# Designing a minibinder for a DUF4259 protein

The target is a DUF4259 domain-containing protein from Actinomycetes.

Target sequence: MGTWGIGHFDNDEAADSANELDDLPAGERGALIRTTLEAAAGNSGYLEAPEGMLAVAVAALVASQVPGGDPVDESYGPEEPIPVLPTELRALAVRAIDRALAEKSELDELWEEPDRPSWLAELDRLREVPATA

Starting binder: SPLGLFSYIIYQAFEAADKIEDPEERKKVVKETMEKLIAKVEDPRNKRKAEKILEDILSDAERFRISPRQRRMYKAKLAAQ

Here is the predicted structure of the unmutated complex.
């Protein structure tokens, strides 16, 4: 897992997925986002860090469409617009974030002191947006 | 590879500067190493992303954070190849 900050796209997995979303036809981007969230949220085994990182990144795309949600940082995120996503993806995004913070999550295990409190605060902030919509 | 493109570039730059004590010389070595590697990047989106990472490193942006733990992670991922 390669990471250079606490932001949701500050890693190789998320930055590569942003390029993949840009390369897809606009109408197919929502399906990739849904599939990515489902892969994490539905994983009852060991969630590897790439899957956790991707899930958090696309959850940030979902949250950016919620009224009052923050835009995704354009530096490493997709440059092409994401069409309006089904609102059911908001609850799925919350479940995927919760999965990334649960036991048997490599992403959760990798974040240690001193950065872990900052990382957890960013995820809590992210989760709150779709959870209260 | 166990490291993606951006983490590889960052790792190489910080390894090249590892034992330099002078902060300005460290920044110079990081800058020169990253510029050389970025010049080899063919995808313009990835080139822009790597250039942004370098800009953040050189400006001491609070967002860019590489801890001893993250440095160990980069080394471990390379060793696993």
């Amino acid at each position: 897992m390669g990471t250079w900050g606490i932001g949701h796209f500050d890693n190789d997995e998320a930055a590569d997925s942003a390029n993949e979303l840009d390369d897809l036809p606009a109408g197919e981007r929502g399906a990739l986002i849904r599939t990515t969230l489902e892969a994490a949220a539905g994983n009852s085994g060991y969630l590897e860090a790439p899957e956790g990182m991707l899930a958090v990144a696309v959850a940030a795309l979902v949250a950016s469409q919620v009224p009052g949600g923050d835009p995704v940082d354009e530096s490493y995120g997709p440059e092409e617009p994401i069409p309006v996503l089904p609102t059911e993806l908001r609850a799925l995004a919350v479940r995927a974030i919760d999965r990334a913070l649960a036991e048997k999550s490599e992403l959760d295990e990798l974040w240690e002191e001193p950065d872990r409190p900052s990382w957890l605060a960013e995820l809590d902030r992210l989760r709150e947006v779709p959870a209260t919509a | 590879s166990p490291l993606g493109l951006f983490s590889y570039i960052i790792y190489q730059a910080f390894e090249a500067a590892d034992k330099i004590e002078d902060p300005e010389e460290r920044k110079k070595v990081v800058k020169e190493t990253m510029e050389k590697l970025i010049a080899k990047v063919e995808d313009p989106r990835n080139k822009r992303k790597a250039e942004k990472i370098l800009e953040d490193i050189l400006s001491d942006a609070e967002r860019f954070r590489i801890s001893p733990r993250q440095r160990r992670m980069y080394k471990a991922k390379l060793a696993a190849q």

All structures and outcomes here come from computational prediction, with no affinity measured.

## Helices 3 and 4

What happens when R65E reverses a charge on binder helix 4? Predicted binding is about the same, and the starting design remains the running best. Arg65 forms a salt bridge with the target's Asp115 and a backbone hydrogen bond with its Trp4, whereas glutamate makes no lasting contact. Those interactions appear dispensable.

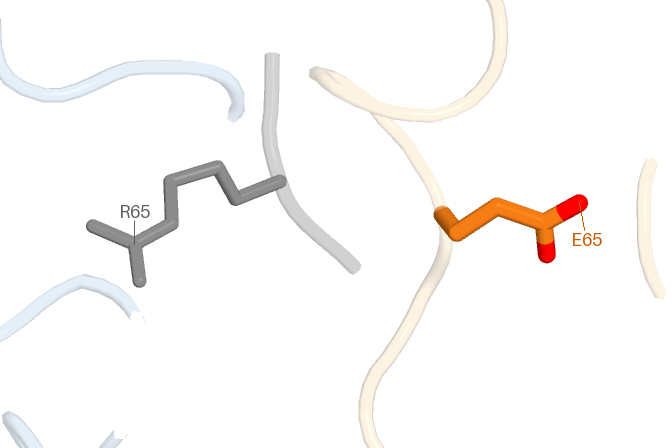
R65E, with no target residue near enough to draw; close-ups show old side chains in gray, new ones in orange and target residues in blue. Only one of the repeated predictions is pictured each time, with dashes for its possible hydrogen bonds; only those that persist from model to model count as bonds in the text.

What does the longer acid of D56E do on helix 3? The variant ranks level with the start and is not kept. Asp56 only grazes the target's Tyr76, while glutamate lies against it and forms a hydrogen bond. Losses elsewhere, including binder Arg63's salt bridge to target Asp10, may offset this.

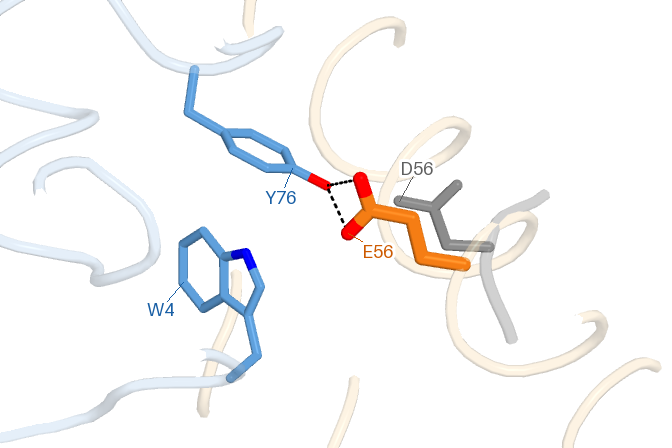
D56E with target Trp4 and Tyr76.

How does F64M+S67K+R69H fare on helix 4? The model sees little difference, so the start stays. Met64 gives up phenylalanine's contact with target Trp4, Lys67 skims target Asp115 as serine does, and position 69 moves from target Glu112 to Trp111. The binder settles differently, apparently exchanging one set of contacts for a comparable one.

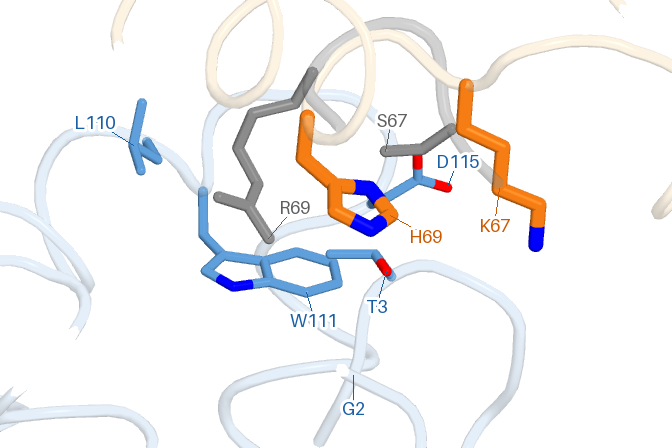
R69H and S67K with target Gly2, Thr3, Leu110, Trp111 and Asp115.

What follows from Q70W+M73Y, which puts two aromatic side chains on helix 4? The pair is predicted to improve binding and becomes the running best. Gln70 hardly reaches the target's Thr3, but tryptophan spreads across Met1, Gly2, Thr3, Leu110 and Trp111 and hydrogen-bonds to the Leu110 backbone. Position 73 leaves target Met1 for Ala49, Glu106 and Leu110. Broad rings plausibly cover this partly hydrophobic surface well, though neither substitution is tested alone.

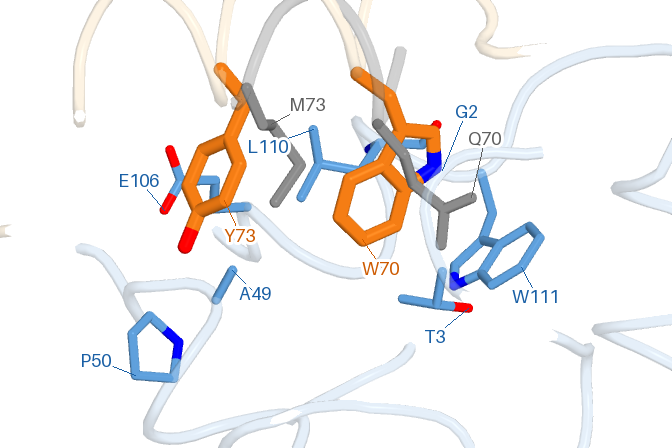
Q70W and M73Y with target Gly2, Thr3, Ala49, Pro50, Glu106, Leu110 and Trp111.

## Across the binding face

Does shortening a helix 3 side chain with I53V matter? Predicted binding hardly changes, and the running best stands. Valine, like isoleucine, rests against the target's Trp4 and Tyr76 and keeps the backbone hydrogen bond to Tyr76. Either branched hydrophobic residue seems to fit.

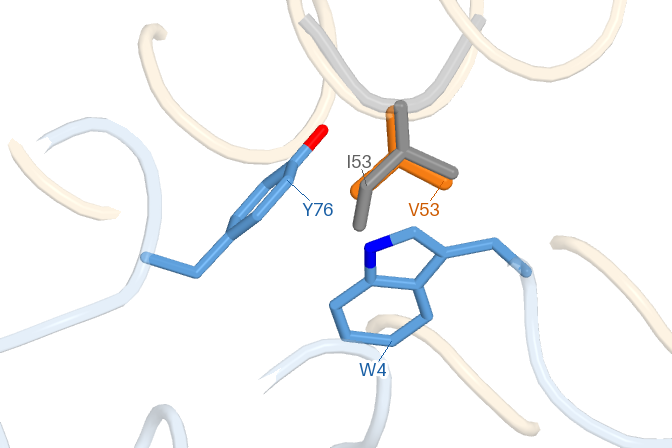
I53V with target Trp4 and Tyr76.

What about L5I+R45L, on helices 1 and 3? This variant ranks alongside the running best and is set aside. Leu45 forfeits arginine's hydrogen bond to target Asn19 and salt bridge to Asp23. Meanwhile, Ile5 gains a backbone hydrogen bond to target Asp12, and binder Ser67 engages target Glu112. Either these gains compensate or the Arg45 contacts contribute little.

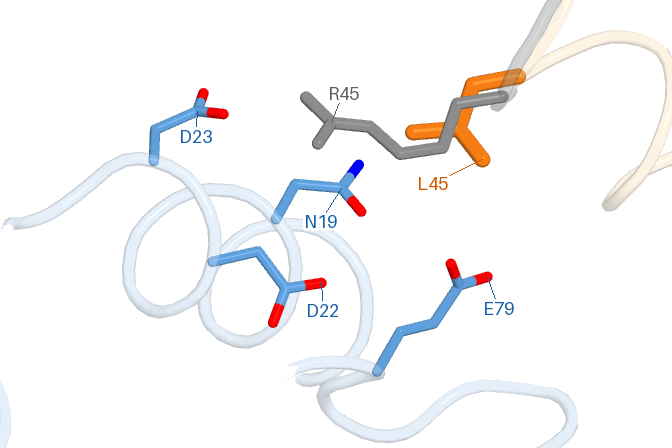
R45L with target Asn19, Asp22, Asp23 and Glu79.

How does the interface respond to K52M+R69F+Y74H? The variant is less likely to bind, by the model, and is dropped. Met52 retains lysine's contacts with target Ser75 and Tyr76, while position 74 swaps a hydrogen bond to the target's Gly2 backbone for one to Thr3. Phe69 still touches target Leu110 and Glu112 but cannot reproduce arginine's salt bridge to Glu109. Removing positive charge beside an acidic target is a plausible cost, although the substitutions cannot be separated here.

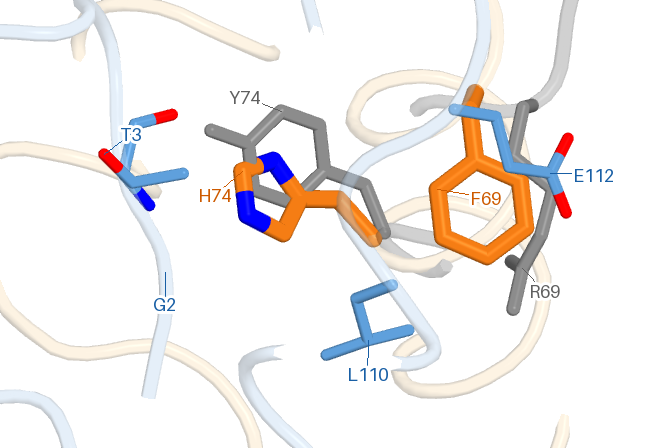
R69F and Y74H with target Gly2, Thr3, Leu110 and Glu112.

What does P2R+A61P+E62R do in the binder's opening loop and helix 4? It leaves the prediction much as it is and is not carried forward. None of the original residues holds the target steadily, and among the replacements only Arg62 brushes target Met1. Added positive charge seems to offer little without a partner in reach.

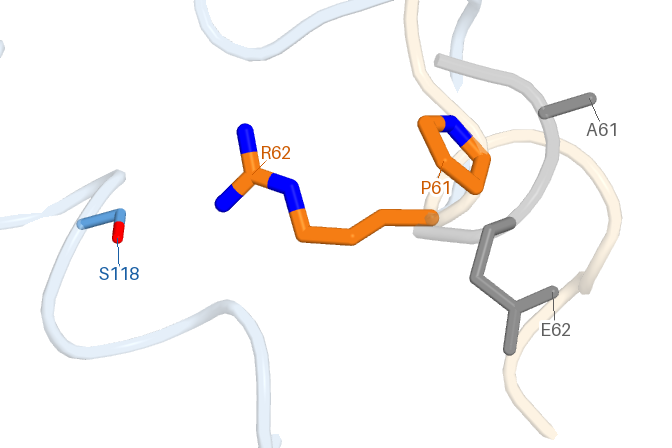
E62R and A61P with target Ser118.

Where does L5A+F6Y+R65G place the design? It ranks lower, so the running best is unchanged. Ala5 stays marginal to target Asp12, and Tyr6 preserves phenylalanine's contacts with target Trp4, Asp12 and Ala15. Gly65 loses the backbone hydrogen bond that Arg65 now makes with target Met1. Glycine may also loosen helix 4, but no single cause is isolated.

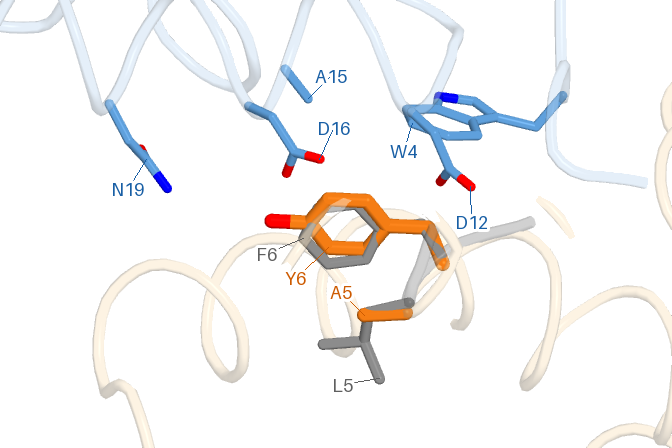
F6Y and L5A with target Trp4, Asp12, Ala15, Asp16 and Asn19.

## Positions 64 to 70 on helix 4

What is the effect of R65Q+W70H? It is predicted to impair binding and is discarded. His70 keeps target Thr3 and Trp111 but loses tryptophan's reach to Met1, Gly2 and Leu110, including the hydrogen bond. Gln65 also lets go of target Met1. Since position 65 tolerates glutamate in the starting design, the smaller ring at 70 is the likelier cause, though this remains an inference.

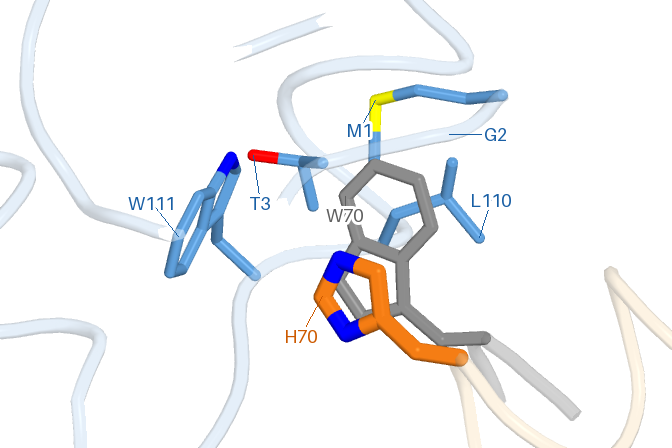
W70H with target Met1, Gly2, Thr3, Leu110 and Trp111.

How much does removing one carbon with I66V matter? The variant is predicted to bind more weakly, and Ile66 stays. Isoleucine only just reaches target Met1, and valine only just reaches Thr3. Such faint contacts do not explain the result.

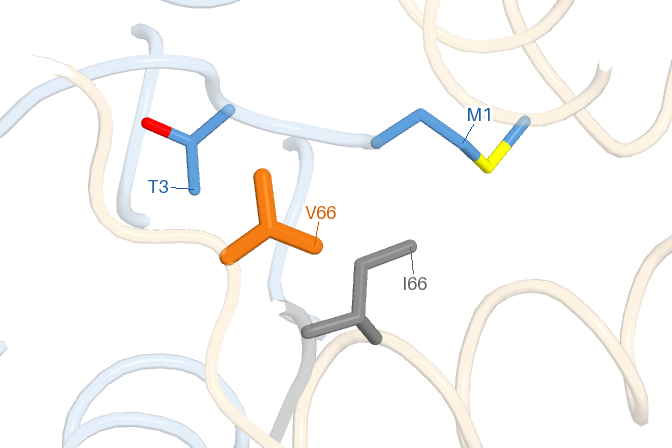
I66V with target Met1 and Thr3.

What comes of adding a hydroxyl through F64Y? The ranking is essentially unchanged, and the substitution is not adopted. Phe64 lies against the target's Thr3 and Trp4, whereas tyrosine has no persistent contact. As with the earlier methionine, losing this packing carries no clear penalty.

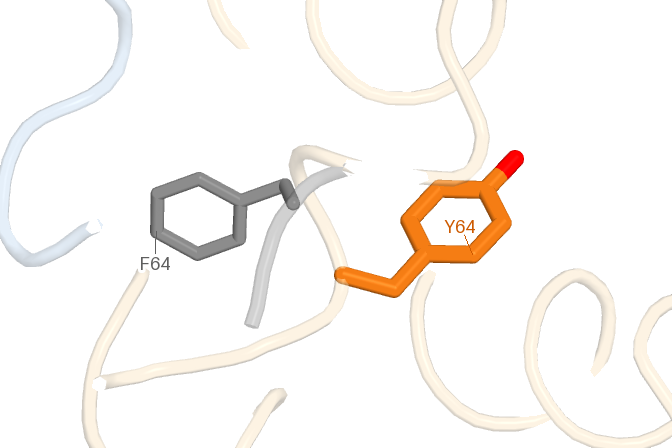
F64Y, with no target residue near enough to draw.

How does R65E behave now that Trp70 and Tyr73 are present? Predicted binding again holds steady, and Arg65 remains. Both residues hydrogen-bond to target Met1 through the backbone, an interaction that needs no particular side-chain charge.

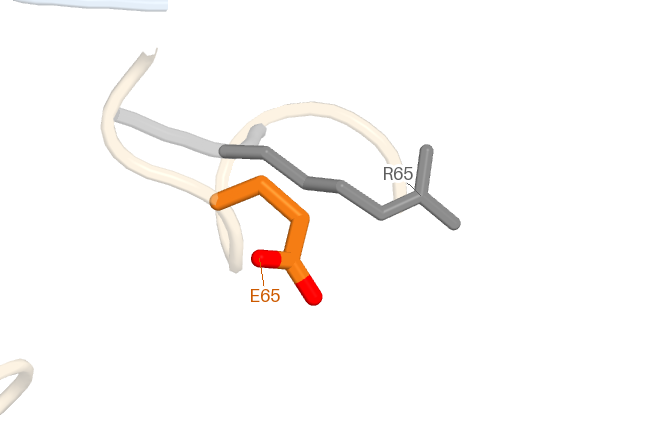
R65E, with no target residue within drawing range.

What if position 66 takes a ring, as in I66F? The variant ranks lower and is not kept. A glancing contact with target Met1 gives way to one with Thr3, which again explains little. With both valine and phenylalanine disfavored, the position may be sensitive to size and shape.

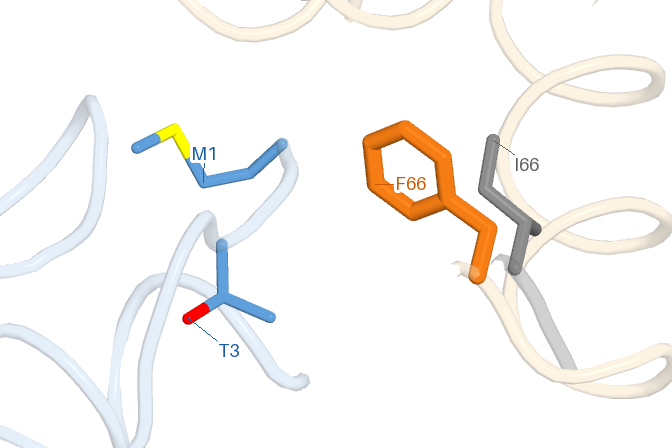
I66F with target Met1 and Thr3.

How does R69Y compare with the running best? The model makes it less likely to bind, so arginine stays. Tyrosine lies along target Glu112, Glu113, Pro114 and Asp115 and hydrogen-bonds to the Glu113 backbone, but gives up Leu110 and the salt bridge to Glu109. Charge pairing may be worth more here than the new packing. That would fit the Phe69 variant, and also the tolerance of His69 in the starting design, which has no such bridge to lose.

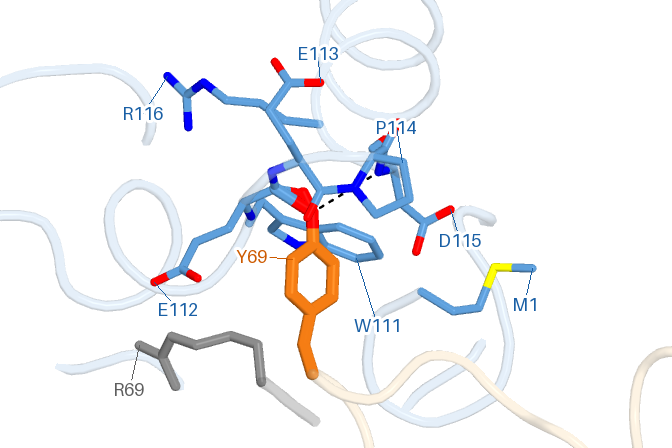
R69Y with target Met1, Trp111, Glu112, Glu113, Pro114, Asp115 and Arg116.

What does P68L do within helix 4? It is predicted to improve binding, giving a new running best. Neither residue has a stable target contact, so the effect is presumably indirect: proline lacks a backbone NH and constrains a helix, whereas leucine fits one readily. Elsewhere, binder Lys52 and Arg63 gain hydrogen bonds to target Tyr76 and Trp4, respectively. The gain comes despite lost packing at binder Arg69 and Tyr73, and despite binder Glu62 approaching the like-charged target Asp115.

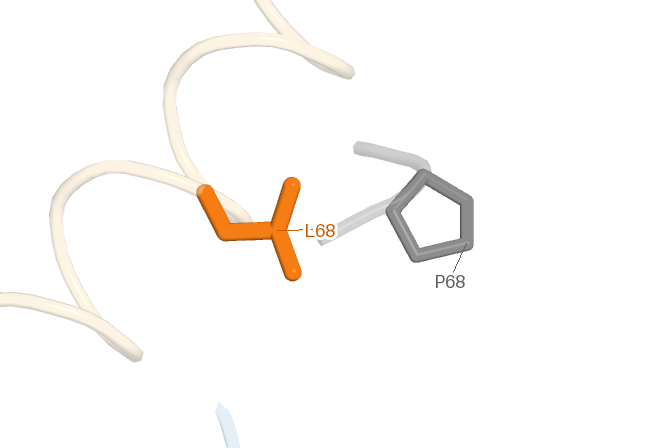
P68L, with no target residue near enough to draw.

## Around the target's Trp4 and Leu110

What happens when F6A removes a ring from helix 1? The prediction barely moves, and Phe6 is retained. Alanine loses packing with target Asp12 and Ala15 but still touches Trp4 and keeps the backbone hydrogen bond to Asp12. Binder Arg63 also comes to rest against Trp4. The ring appears optional.

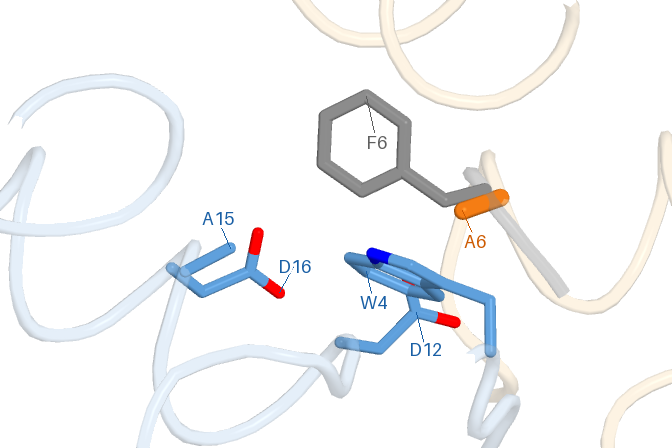
F6A with target Trp4, Asp12, Ala15 and Asp16.

What does a positive charge do at position 66, through I66R? The variant is predicted to bind more weakly and is rejected. In the current running best, Ile66 nestles among target Thr3, Trp4, Gly5, Trp111 and Asp115. Arginine reaches target Ile6 and forms a salt bridge to Asp115, but abandons Thr3 and both tryptophans, while binder Arg65 loses its own bridge to Asp115. As the valine and phenylalanine variants also suggest, isoleucine's particular shape seems to matter.

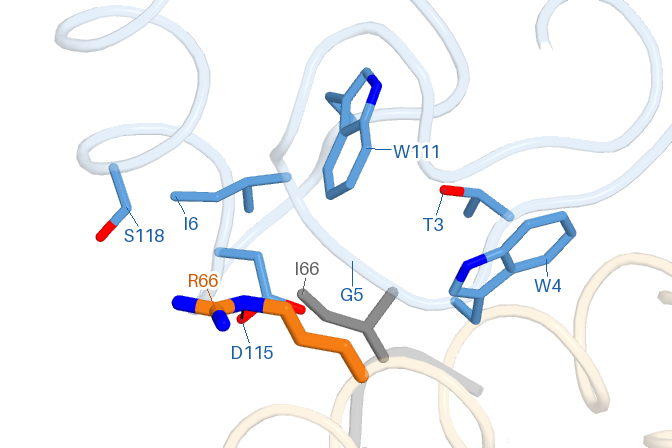
I66R with target Thr3, Trp4, Gly5, Ile6, Trp111, Asp115 and Ser118.

How does Q12R+I53V+Y73R fare, spanning helices 1, 3 and 4? It ranks higher and becomes the running best. Position 12 stays clear of the target, and Val53 preserves the contacts with target Trp4 and Tyr76. Arg73 keeps target Leu110 but trades tyrosine's Met1 contact and Glu106 hydrogen bond for a salt bridge to Glu112. Binder Lys77 also meets Leu110. Arginine's long chain and charged tip plausibly suit this mixed surface, but its contribution is not isolated.

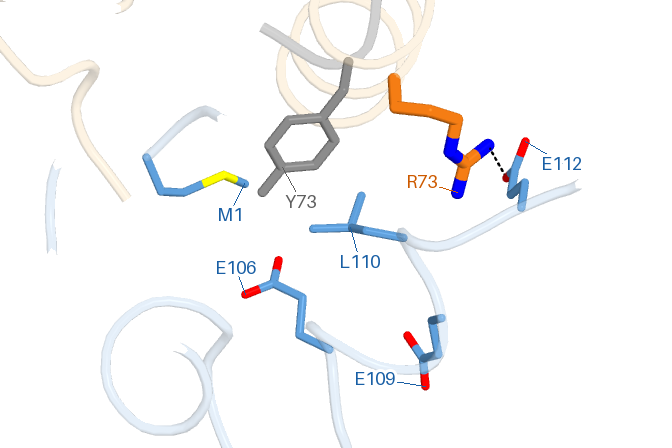
Y73R with target Met1, Glu106, Glu109, Leu110 and Glu112.

## The interface as a whole

The best design overall carries Q12R+I53V+P68L+Q70W+M73R. It ranks far higher than the start, and its interface is predicted with confidence.

Final binder: SPLGLFSYIIYRAFEAADKIEDPEERKKVVKETMEKLIAKVEDPRNKRKAEKVLEDILSDAERFRISLRWRRRYKAKLAAQ

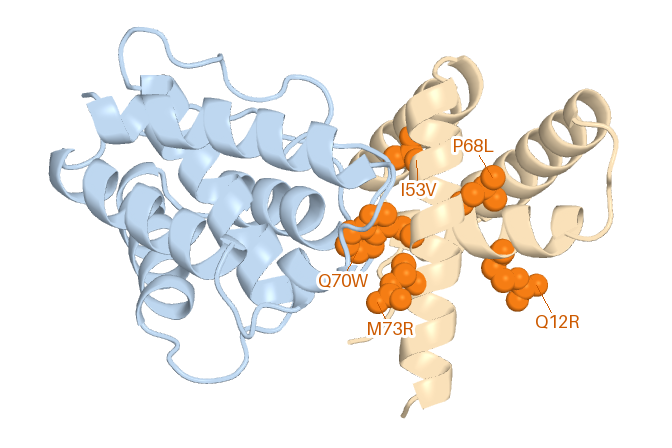
The final complex, with the target pale blue, the binder pale orange and side chains that differ from the start as orange spheres.

The predictions favor a hydrophobic center on helix 4: isoleucine at binder position 66, against target Gly5, Trp111 and Asp115, and tryptophan at 70, against target Thr3, Met53, Leu110 and Trp111. Leucine is preferred to proline at 68, probably for the helix's sake. Around this center, long basic side chains meet the target's acids, with binder Arg63, Arg69, Arg73 and Lys77 pairing with Asp10, Asp115, Glu112 and Glu106, respectively. Of these, only Arg69 is tested by a single substitution.

On the other helices, binder Ile10 and a branched hydrophobic residue at 53 cover target Trp4, with 53 also meeting Tyr76. Binder Ser7 hydrogen-bonds to target Asp12, and Asn46 and Lys49 to Asn19, though these go unvaried. Positions 6, 45, 64 and 65 tolerate at least some replacements.

The predictions argue against valine, phenylalanine or arginine at 66 and tyrosine at 69, and less directly against phenylalanine at 69, histidine at 70 and glycine at 65. They favor added charge only where it leaves the hydrophobic center intact.